Q: How does this 63-residue minibinder sit on its target, the thiosulfate oxidation carrier complex protein SoxZ from Desulfosporosinus?

Target: MPYLTTGLLHSPSYEADKESCMLSVNISNDDTSTVAVQIEGFFQSGTAKMKYVEEFFTLTAGTVVLKNYFVPFSAFEFVFFVSSQAVEVSVWSKDANGNLTSAQLVEAEVSA

Starting design: MELLKVEISIHAEIDGKPIYKIIYDYIDDNGIENLLTIFVPKDIDDELTEEEAVELLKKNIGN

Backbone model:
Amino acid sequence: MPYLTTGLLHSPSYEADKESCMLSVNISNDDTSTVAVQIEGFFQSGTAKMKYVEEFFTLTAGTVVLKNYFVPFSAFEFVFFVSSQAVEVSVWSKDANGNLTSAQLVEAEVSA
Amino acid sequence: MELLKVEISIHAEIDGKPIYKIIYDYIDDNGIENLLTIFVPKDIDDELTEEEAVELLKKNIGN
């Protein structure tokens, strides 16, 4: 089953600055059919990776959704299970004012 | 946003600190049902209230 991941990301200002601890996830269904999306968020604690977010929803054809997640961790990862290769995911860090500050790389783990 | 259900339970206790599991079932502004589970460490308050859980949901979805 294909999925997308940010990989493990590091935030040097995580607990000292909550503004840099927000993540914005934009999901676009470019397919002609309704798709299913599951989002899983993890944080690293010592040597373990712990799931702390799990969200499921569907998107009708041609729709876009924005999800925001609080990520008060020095190391974290988000994983996206999508039912179609035509679903696009973009991930951005946010500051305290809600401004997008940096794009995060999102890669497919099961690419052709 | 329409909240259909919120369930709060203690998922685990780590180093004397509870980790709350909150399950939300809600209808977003597009009319789509969403099932969201979050795990929240809360070690400074006695209990996580339903009102606090609703505020966490609003923060998570940007309301």

A: Every structure and outcome here is a computational prediction, and none comes from an experiment. The binder lays its third strand alongside a target strand, with Leu35, Thr37 and Phe39 making backbone hydrogen bonds to target Phe56, Glu54 and Tyr52, respectively. Binder Tyr26, Asn34 and Leu36 meet the patch formed by target Glu55, Phe57 and Lys67, while Asn60 on the binder's helix rests against target Tyr69.

Q: What happens with p.Leu35Arg + p.Leu36Gln?

A: Binder Leu35 pairs with the backbone of target Phe56, and its neighbour Leu36 lies against target Glu55. Replacing both gives a large predicted loss, with no reliable placement on the target. Two flexible polar side chains may unsettle the pairing strand, though this candidate cannot separate their effects.

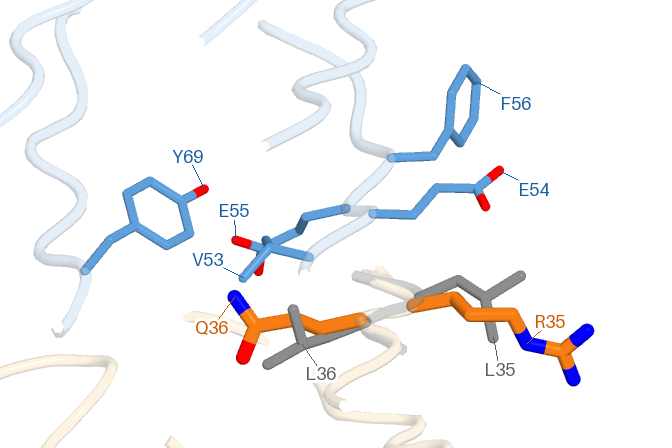
The p.Leu35Arg + p.Leu36Gln candidate is overlaid on the earlier pose near target Glu55 and Phe56, with old side chains gray, new ones orange and target residues blue. Here and below, any dashes link polar atoms that lie close in one sampled model; a bond that most other predictions lack is treated as absent in the text.

Q: And p.Leu36Asn alone?

A: This replaces only the leucine resting on target Glu55. The predicted loss is large, and the binding position becomes uncertain. Asparagine is shorter, polar and less suited to strands, so it probably cannot cover the glutamate's carbon stem as leucine does.

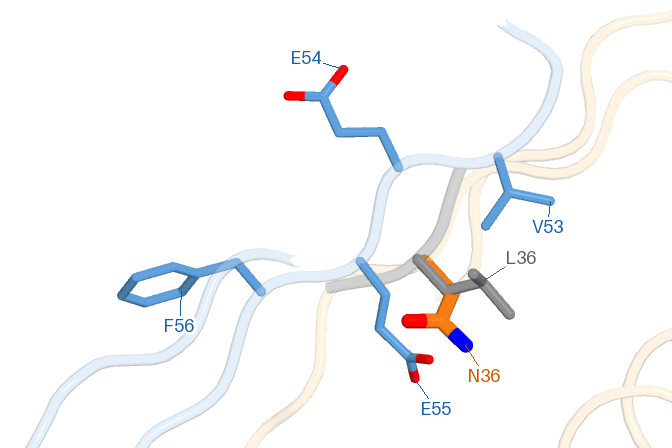
Here p.Leu36Asn is superimposed on the earlier pose beside target Val53 through Phe56.

Q: What about p.Leu35Lys?

A: Binder Leu35 holds target Phe56 through its backbone. Lysine brings a predicted loss and leaves no dependable pose. Since lysine offers the same backbone groups, the side chain likely matters indirectly, perhaps by helping to keep the strand in place.

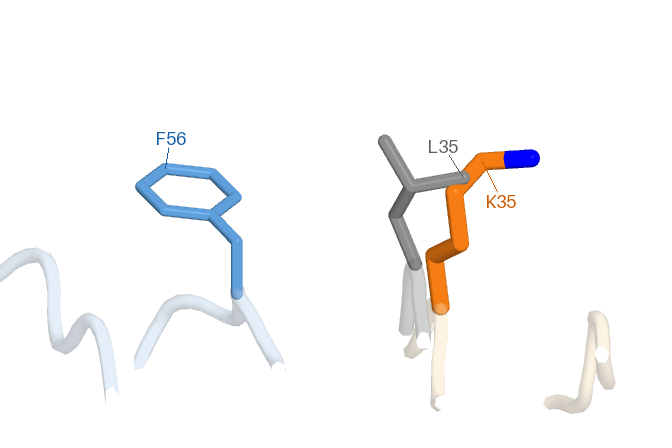
The p.Leu35Lys mutation appears with target Phe56.

Q: How does p.Leu36Ile + p.Lys59Tyr fare?

A: Binder Leu36 covers target Glu55, while Lys59, on the binder's helix, only grazes target Met22 and Phe70. The result is a predicted loss, with no trustworthy new contacts to inspect. Isoleucine keeps position 36 hydrophobic, so shape may matter there, but the tyrosine could equally be responsible.

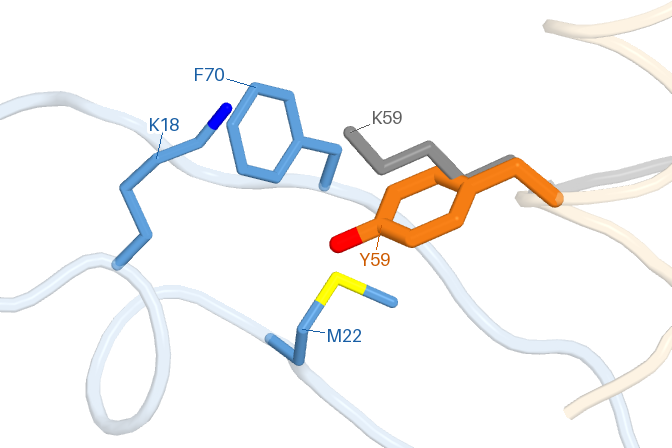
An overlay on the earlier pose shows p.Lys59Tyr with target Lys18, Met22 and Phe70.

Q: What comes of p.Tyr26Asn + p.Lys59Phe?

A: Tyr26, on the binder's second strand, hydrogen bonds to target Glu55 and Lys67, and binder Lys59 brushes target Met22 and Phe70. A large predicted loss follows, and the complex has no clear arrangement. Asparagine may be too short to reach the tyrosine's partners, although the phenylalanine's share is unknown.

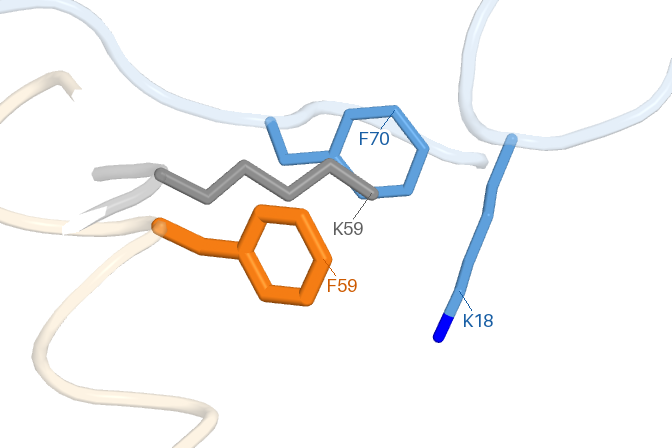
This view shows p.Lys59Phe with target Lys18 and Phe70.

Q: And p.Tyr26Lys by itself?

A: It removes the same tyrosine bridging target Glu55 and Lys67. Again the predicted loss is large, and the binder cannot be placed with confidence. Lysine could in principle pair with the glutamate, but it lacks the rigid ring and may be repelled by target Lys67.

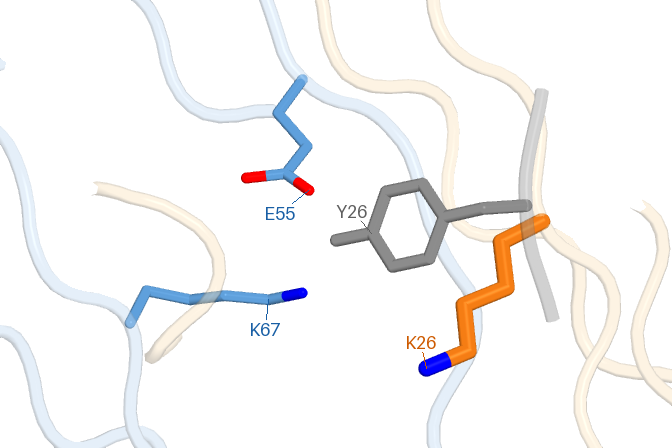
Laid onto the earlier pose, p.Tyr26Lys is shown with target Glu55 and Lys67.

Q: What does p.Leu35Asn + p.Leu36Arg do?

A: These binder leucines supply the backbone pairing with target Phe56 and the contact with target Glu55. This candidate is a predicted loss, its pose unresolved. A positive charge near the glutamate does not appear to make up for removing two nonpolar side chains. The starting design remains the current lead.

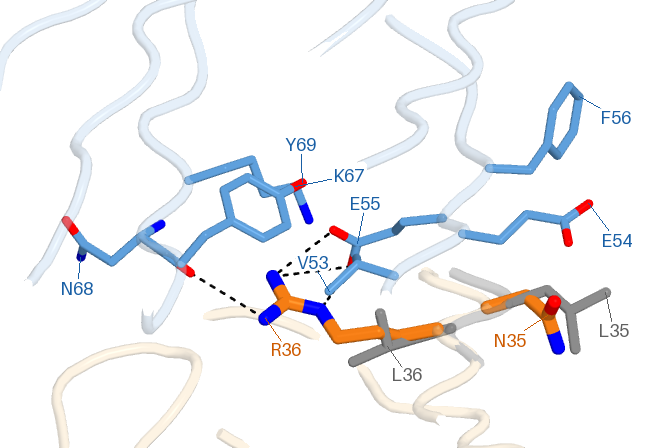
The p.Leu35Asn + p.Leu36Arg pair is drawn with target Val53 through Phe56 and Lys67 through Tyr69.

Q: How about p.Asn34Ser?

A: Asn34, on the binder's third strand, leans on target Phe57 and hydrogen bonds to target Lys67. Serine gives a large predicted gain, and this candidate becomes the current lead. Ser34 keeps the bond to Lys67 while also touching and hydrogen bonding to target Glu55. Around it, binder Tyr26 settles against Glu55, binder Asp28 forms a salt bridge with Lys67, and binder Ile32 meets Phe57. The smaller side chain probably lets the whole patch fit more closely.

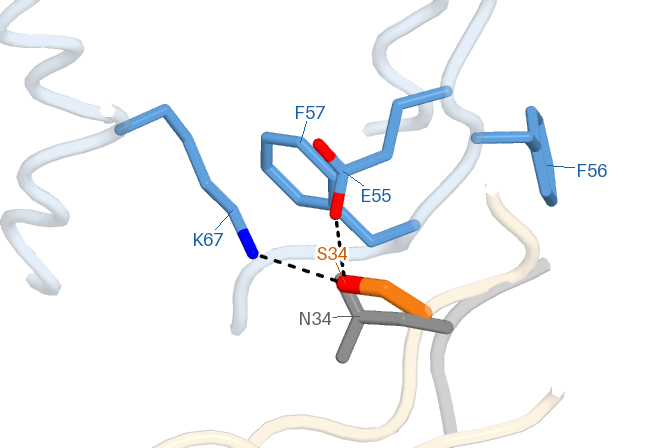
The p.Asn34Ser mutation is shown among target Glu55, Phe56, Phe57 and Lys67.

Q: What follows from adding p.Leu56Val + p.Ile61Thr?

A: Both sit on the binder's helix, where Leu56 has no lasting target contact and Ile61 just skims target Asn68. Together they yield a predicted gain and join Ser34 in the current lead. Val56 still makes no steady contact, and Thr61 only brushes target Met22 and Asn68. Elsewhere, binder Asn30 now rests on target Val65 and hydrogen bonds to the backbone of target Leu66. A change in helix packing might adjust the fit, but neither mutation can be credited alone.

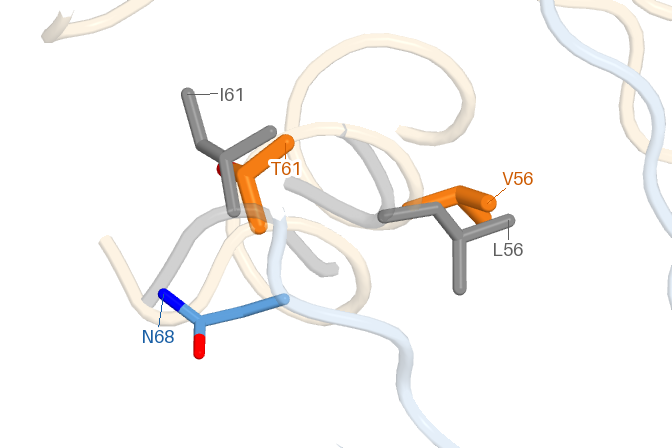
The p.Leu56Val + p.Ile61Thr pair appears with target Asn68.

Q: And p.Asp28Asn + p.Ile38Arg?

A: Asp28, on the binder's second strand, makes the salt bridge to target Lys67, while Ile38, on its third, lightly touches target Tyr52 and Val53. The pair produces a large predicted loss. Arg38 lies against both of those residues and hydrogen bonds to the Tyr52 backbone, but Asn28 scarcely reaches target Val65 and Lys67. Binder Asn30 loses its contacts, and binder Thr37 no longer presses against target Glu54. The missing salt bridge, a shift forced by the arginine, or both could explain it.

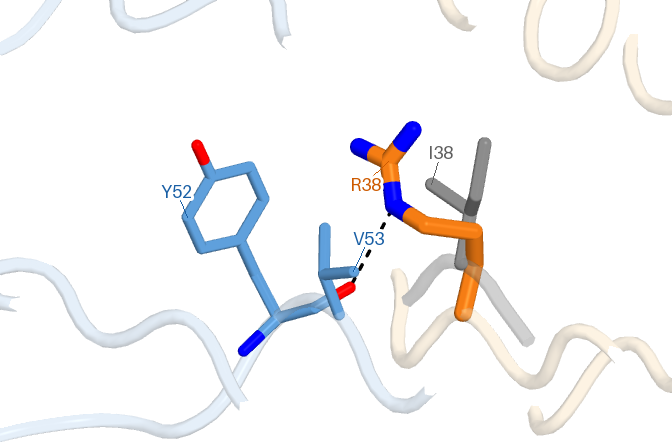
Here p.Ile38Arg is drawn beside target Tyr52 and Val53.

Q: What about p.Ile38Tyr + p.Lys59Met?

A: Binder Ile38 skims target Tyr52 and Val53. In the current lead, binder Lys59 forms a salt bridge with target Glu19 and lies along target Phe70. The outcome is a predicted loss. Tyr38 makes fuller contact with Tyr52 and Val53, and binder Phe39 gains contact with target Glu54. Met59 stays against Phe70 but cannot form the salt bridge. That lost charge pair may outweigh the added packing, or position 38 may tolerate bulk poorly.

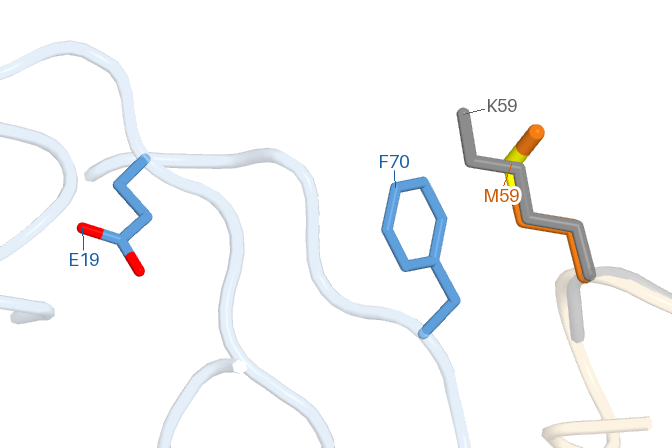
The p.Lys59Met mutation is shown with target Glu19 and Phe70.

Q: How does p.Asn30Gly compare?

A: Asn30, in a binder loop, touches target Val65 and bonds to the backbone of target Leu66. The prediction is essentially unchanged, so the current lead stays. Gly30 has no persistent target contact, which suggests that the asparagine's interactions contribute little, or that glycine compensates by suiting the loop.

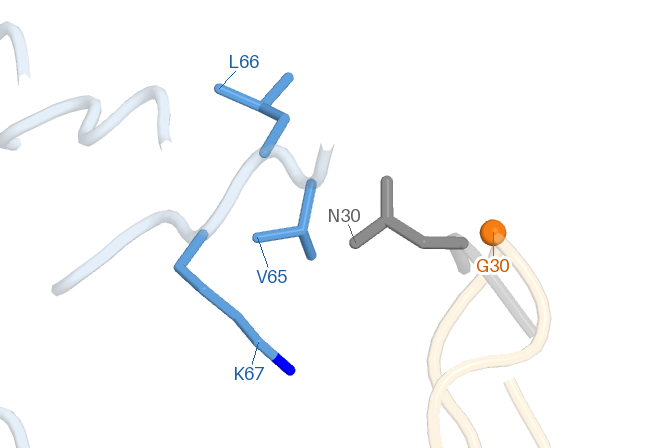
This view shows p.Asn30Gly with target Val65, Leu66 and Lys67.

Q: What happens with p.Leu36Lys + p.Thr37His?

A: Binder Leu36 covers target Glu55, and binder Thr37 both rests on target Glu54 and pairs with its backbone. The predicted loss is large, and no reliable pose emerges. This fits the other candidates that replace Leu36, though histidine may also disturb the middle of the pairing strand.

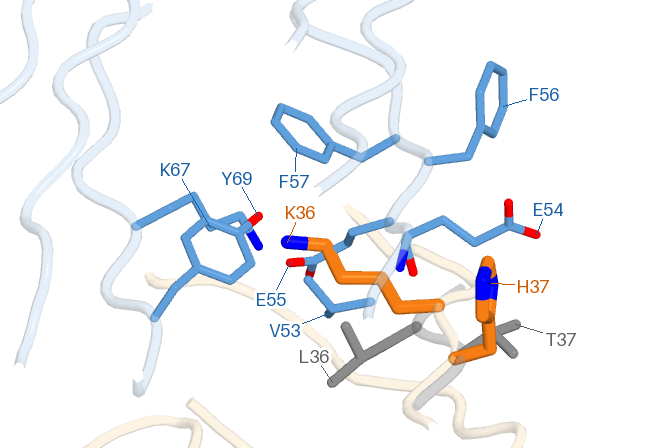
The p.Leu36Lys + p.Thr37His pair is overlaid on the earlier pose near target Val53 through Phe57, Lys67 and Tyr69.

Q: And p.Ser34Asp + p.Lys59Ser?

A: In the current lead, Ser34 hydrogen bonds to target Glu55 and nestles against it and target Phe57. Binder Lys59 engages target Glu19 and Phe70. Changing both causes a large predicted loss and leaves the binder's position in doubt. Aspartate would put a negative charge beside Glu55, and serine at 59 would give up the salt bridge, so either could contribute.

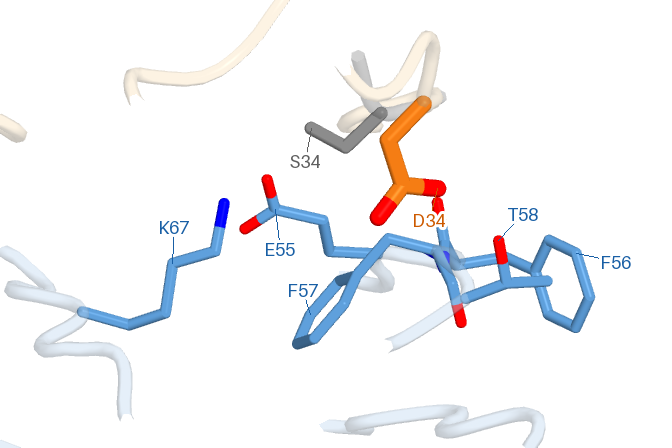
Superimposed on the earlier pose, p.Ser34Asp appears with target Glu55 through Thr58 and Lys67.

Q: What does p.Phe39Tyr + p.Asn60Leu do?

A: Binder Phe39 lies against target Tyr52 and pairs with its backbone, while binder Asn60 now pairs with the backbone of target Phe70. There is no clear predicted gain or loss, and neither mutation is kept. Both backbone pairings survive. Tyr39 adds contact with target Lys51 and a hydrogen bond to target Glu54, Leu60 meets target Tyr69, and binder Leu36 reaches target Val53. Binder Asp28, however, comes close to the similarly charged target Glu55, which might offset those additions.

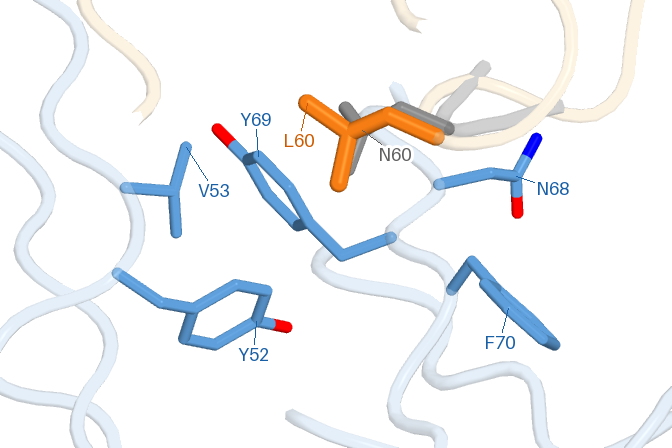
The p.Asn60Leu mutation is drawn with target Tyr52, Val53 and Asn68 through Phe70.

Q: How about p.Asn30Ser + p.Glu33Asp?

A: Binder Asn30 contacts target Val65 and Leu66, and Glu33, on the binder's third strand, grazes target Phe57. This candidate is predicted to be about level with the current lead, which stays. Ser30 only brushes Val65 and Leu66, and Asp33 does the same with target Phe56 and Phe57. Both positions seem to tolerate a shorter side chain.

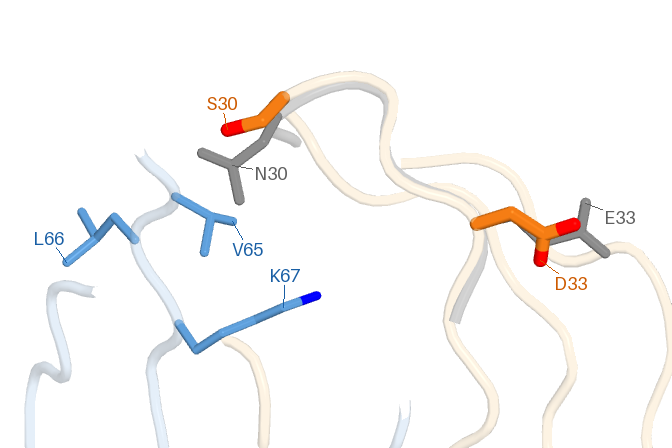
The p.Asn30Ser + p.Glu33Asp pair is shown with target Val65, Leu66 and Lys67.

Q: What comes of p.Pro18Tyr + p.Leu48Met?

A: Pro18 is on the binder's second strand and Leu48 is in one of its loops, neither in steady contact with the target. The pair brings a predicted gain and is carried forward. The new residues make no steady contact either, so the interface does not explain the result. Replacing a proline can steady a strand, but that is conjecture, and the methionine may matter too.

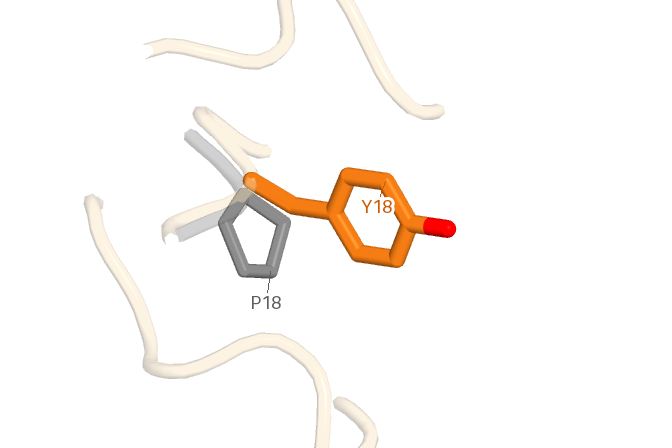
The p.Pro18Tyr mutation is shown with no target residue near enough to draw.

Q: Which design comes out best overall?

A: The one carrying p.Pro18Tyr + p.Asn34Ser + p.Leu48Met + p.Leu56Val + p.Ile61Thr. It shows a large predicted gain over the start, and its interface is modelled with confidence.

Final design: MELLKVEISIHAEIDGKYIYKIIYDYIDDNGIESLLTIFVPKDIDDEMTEEEAVEVLKKNTGN

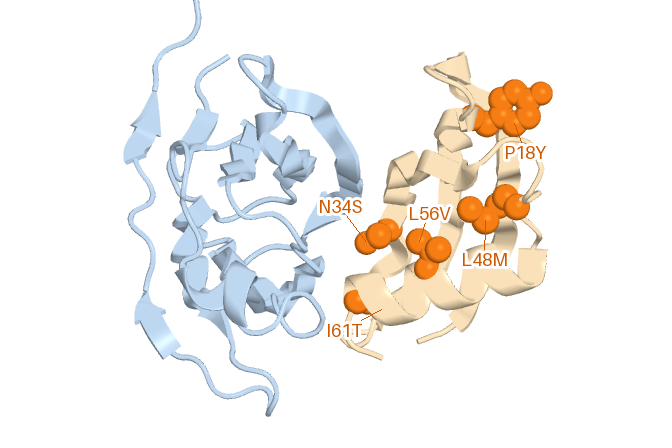
The whole final complex has the target in pale blue and the binder in pale orange, with side chains that differ from the start as orange spheres.

Q: So what does this target want from a binder?

A: The predictions favor a strand whose positions 35, 37 and 39 pair with the backbone of target Phe56, Glu54 and Tyr52. They favor leucine at binder positions 35 and 36, with threonine retained at 37 and an aromatic ring at 39.

Around target Glu55 and Lys67, the preferred binder residues are a small hydrogen-bonding serine at 34, tyrosine at 26 and an acidic residue at 28, with nonpolar Ile32 covering target Phe57 and Val65. On the binder's helix, Lys59 offers a charge for target Glu19 and a carbon stem for target Phe70, while position 60 bonds through its backbone. Binder positions 30 and 33 look more forgiving, and mutations outside the main contacts can help.

The predictions argue against polar or charged replacements for the binder's two strand leucines, and against lysine at 26. With less certainty, because the mutations come in pairs, they also disfavor a negative charge at 34, bulkier residues at 38, and removing the charge at 28 or 59.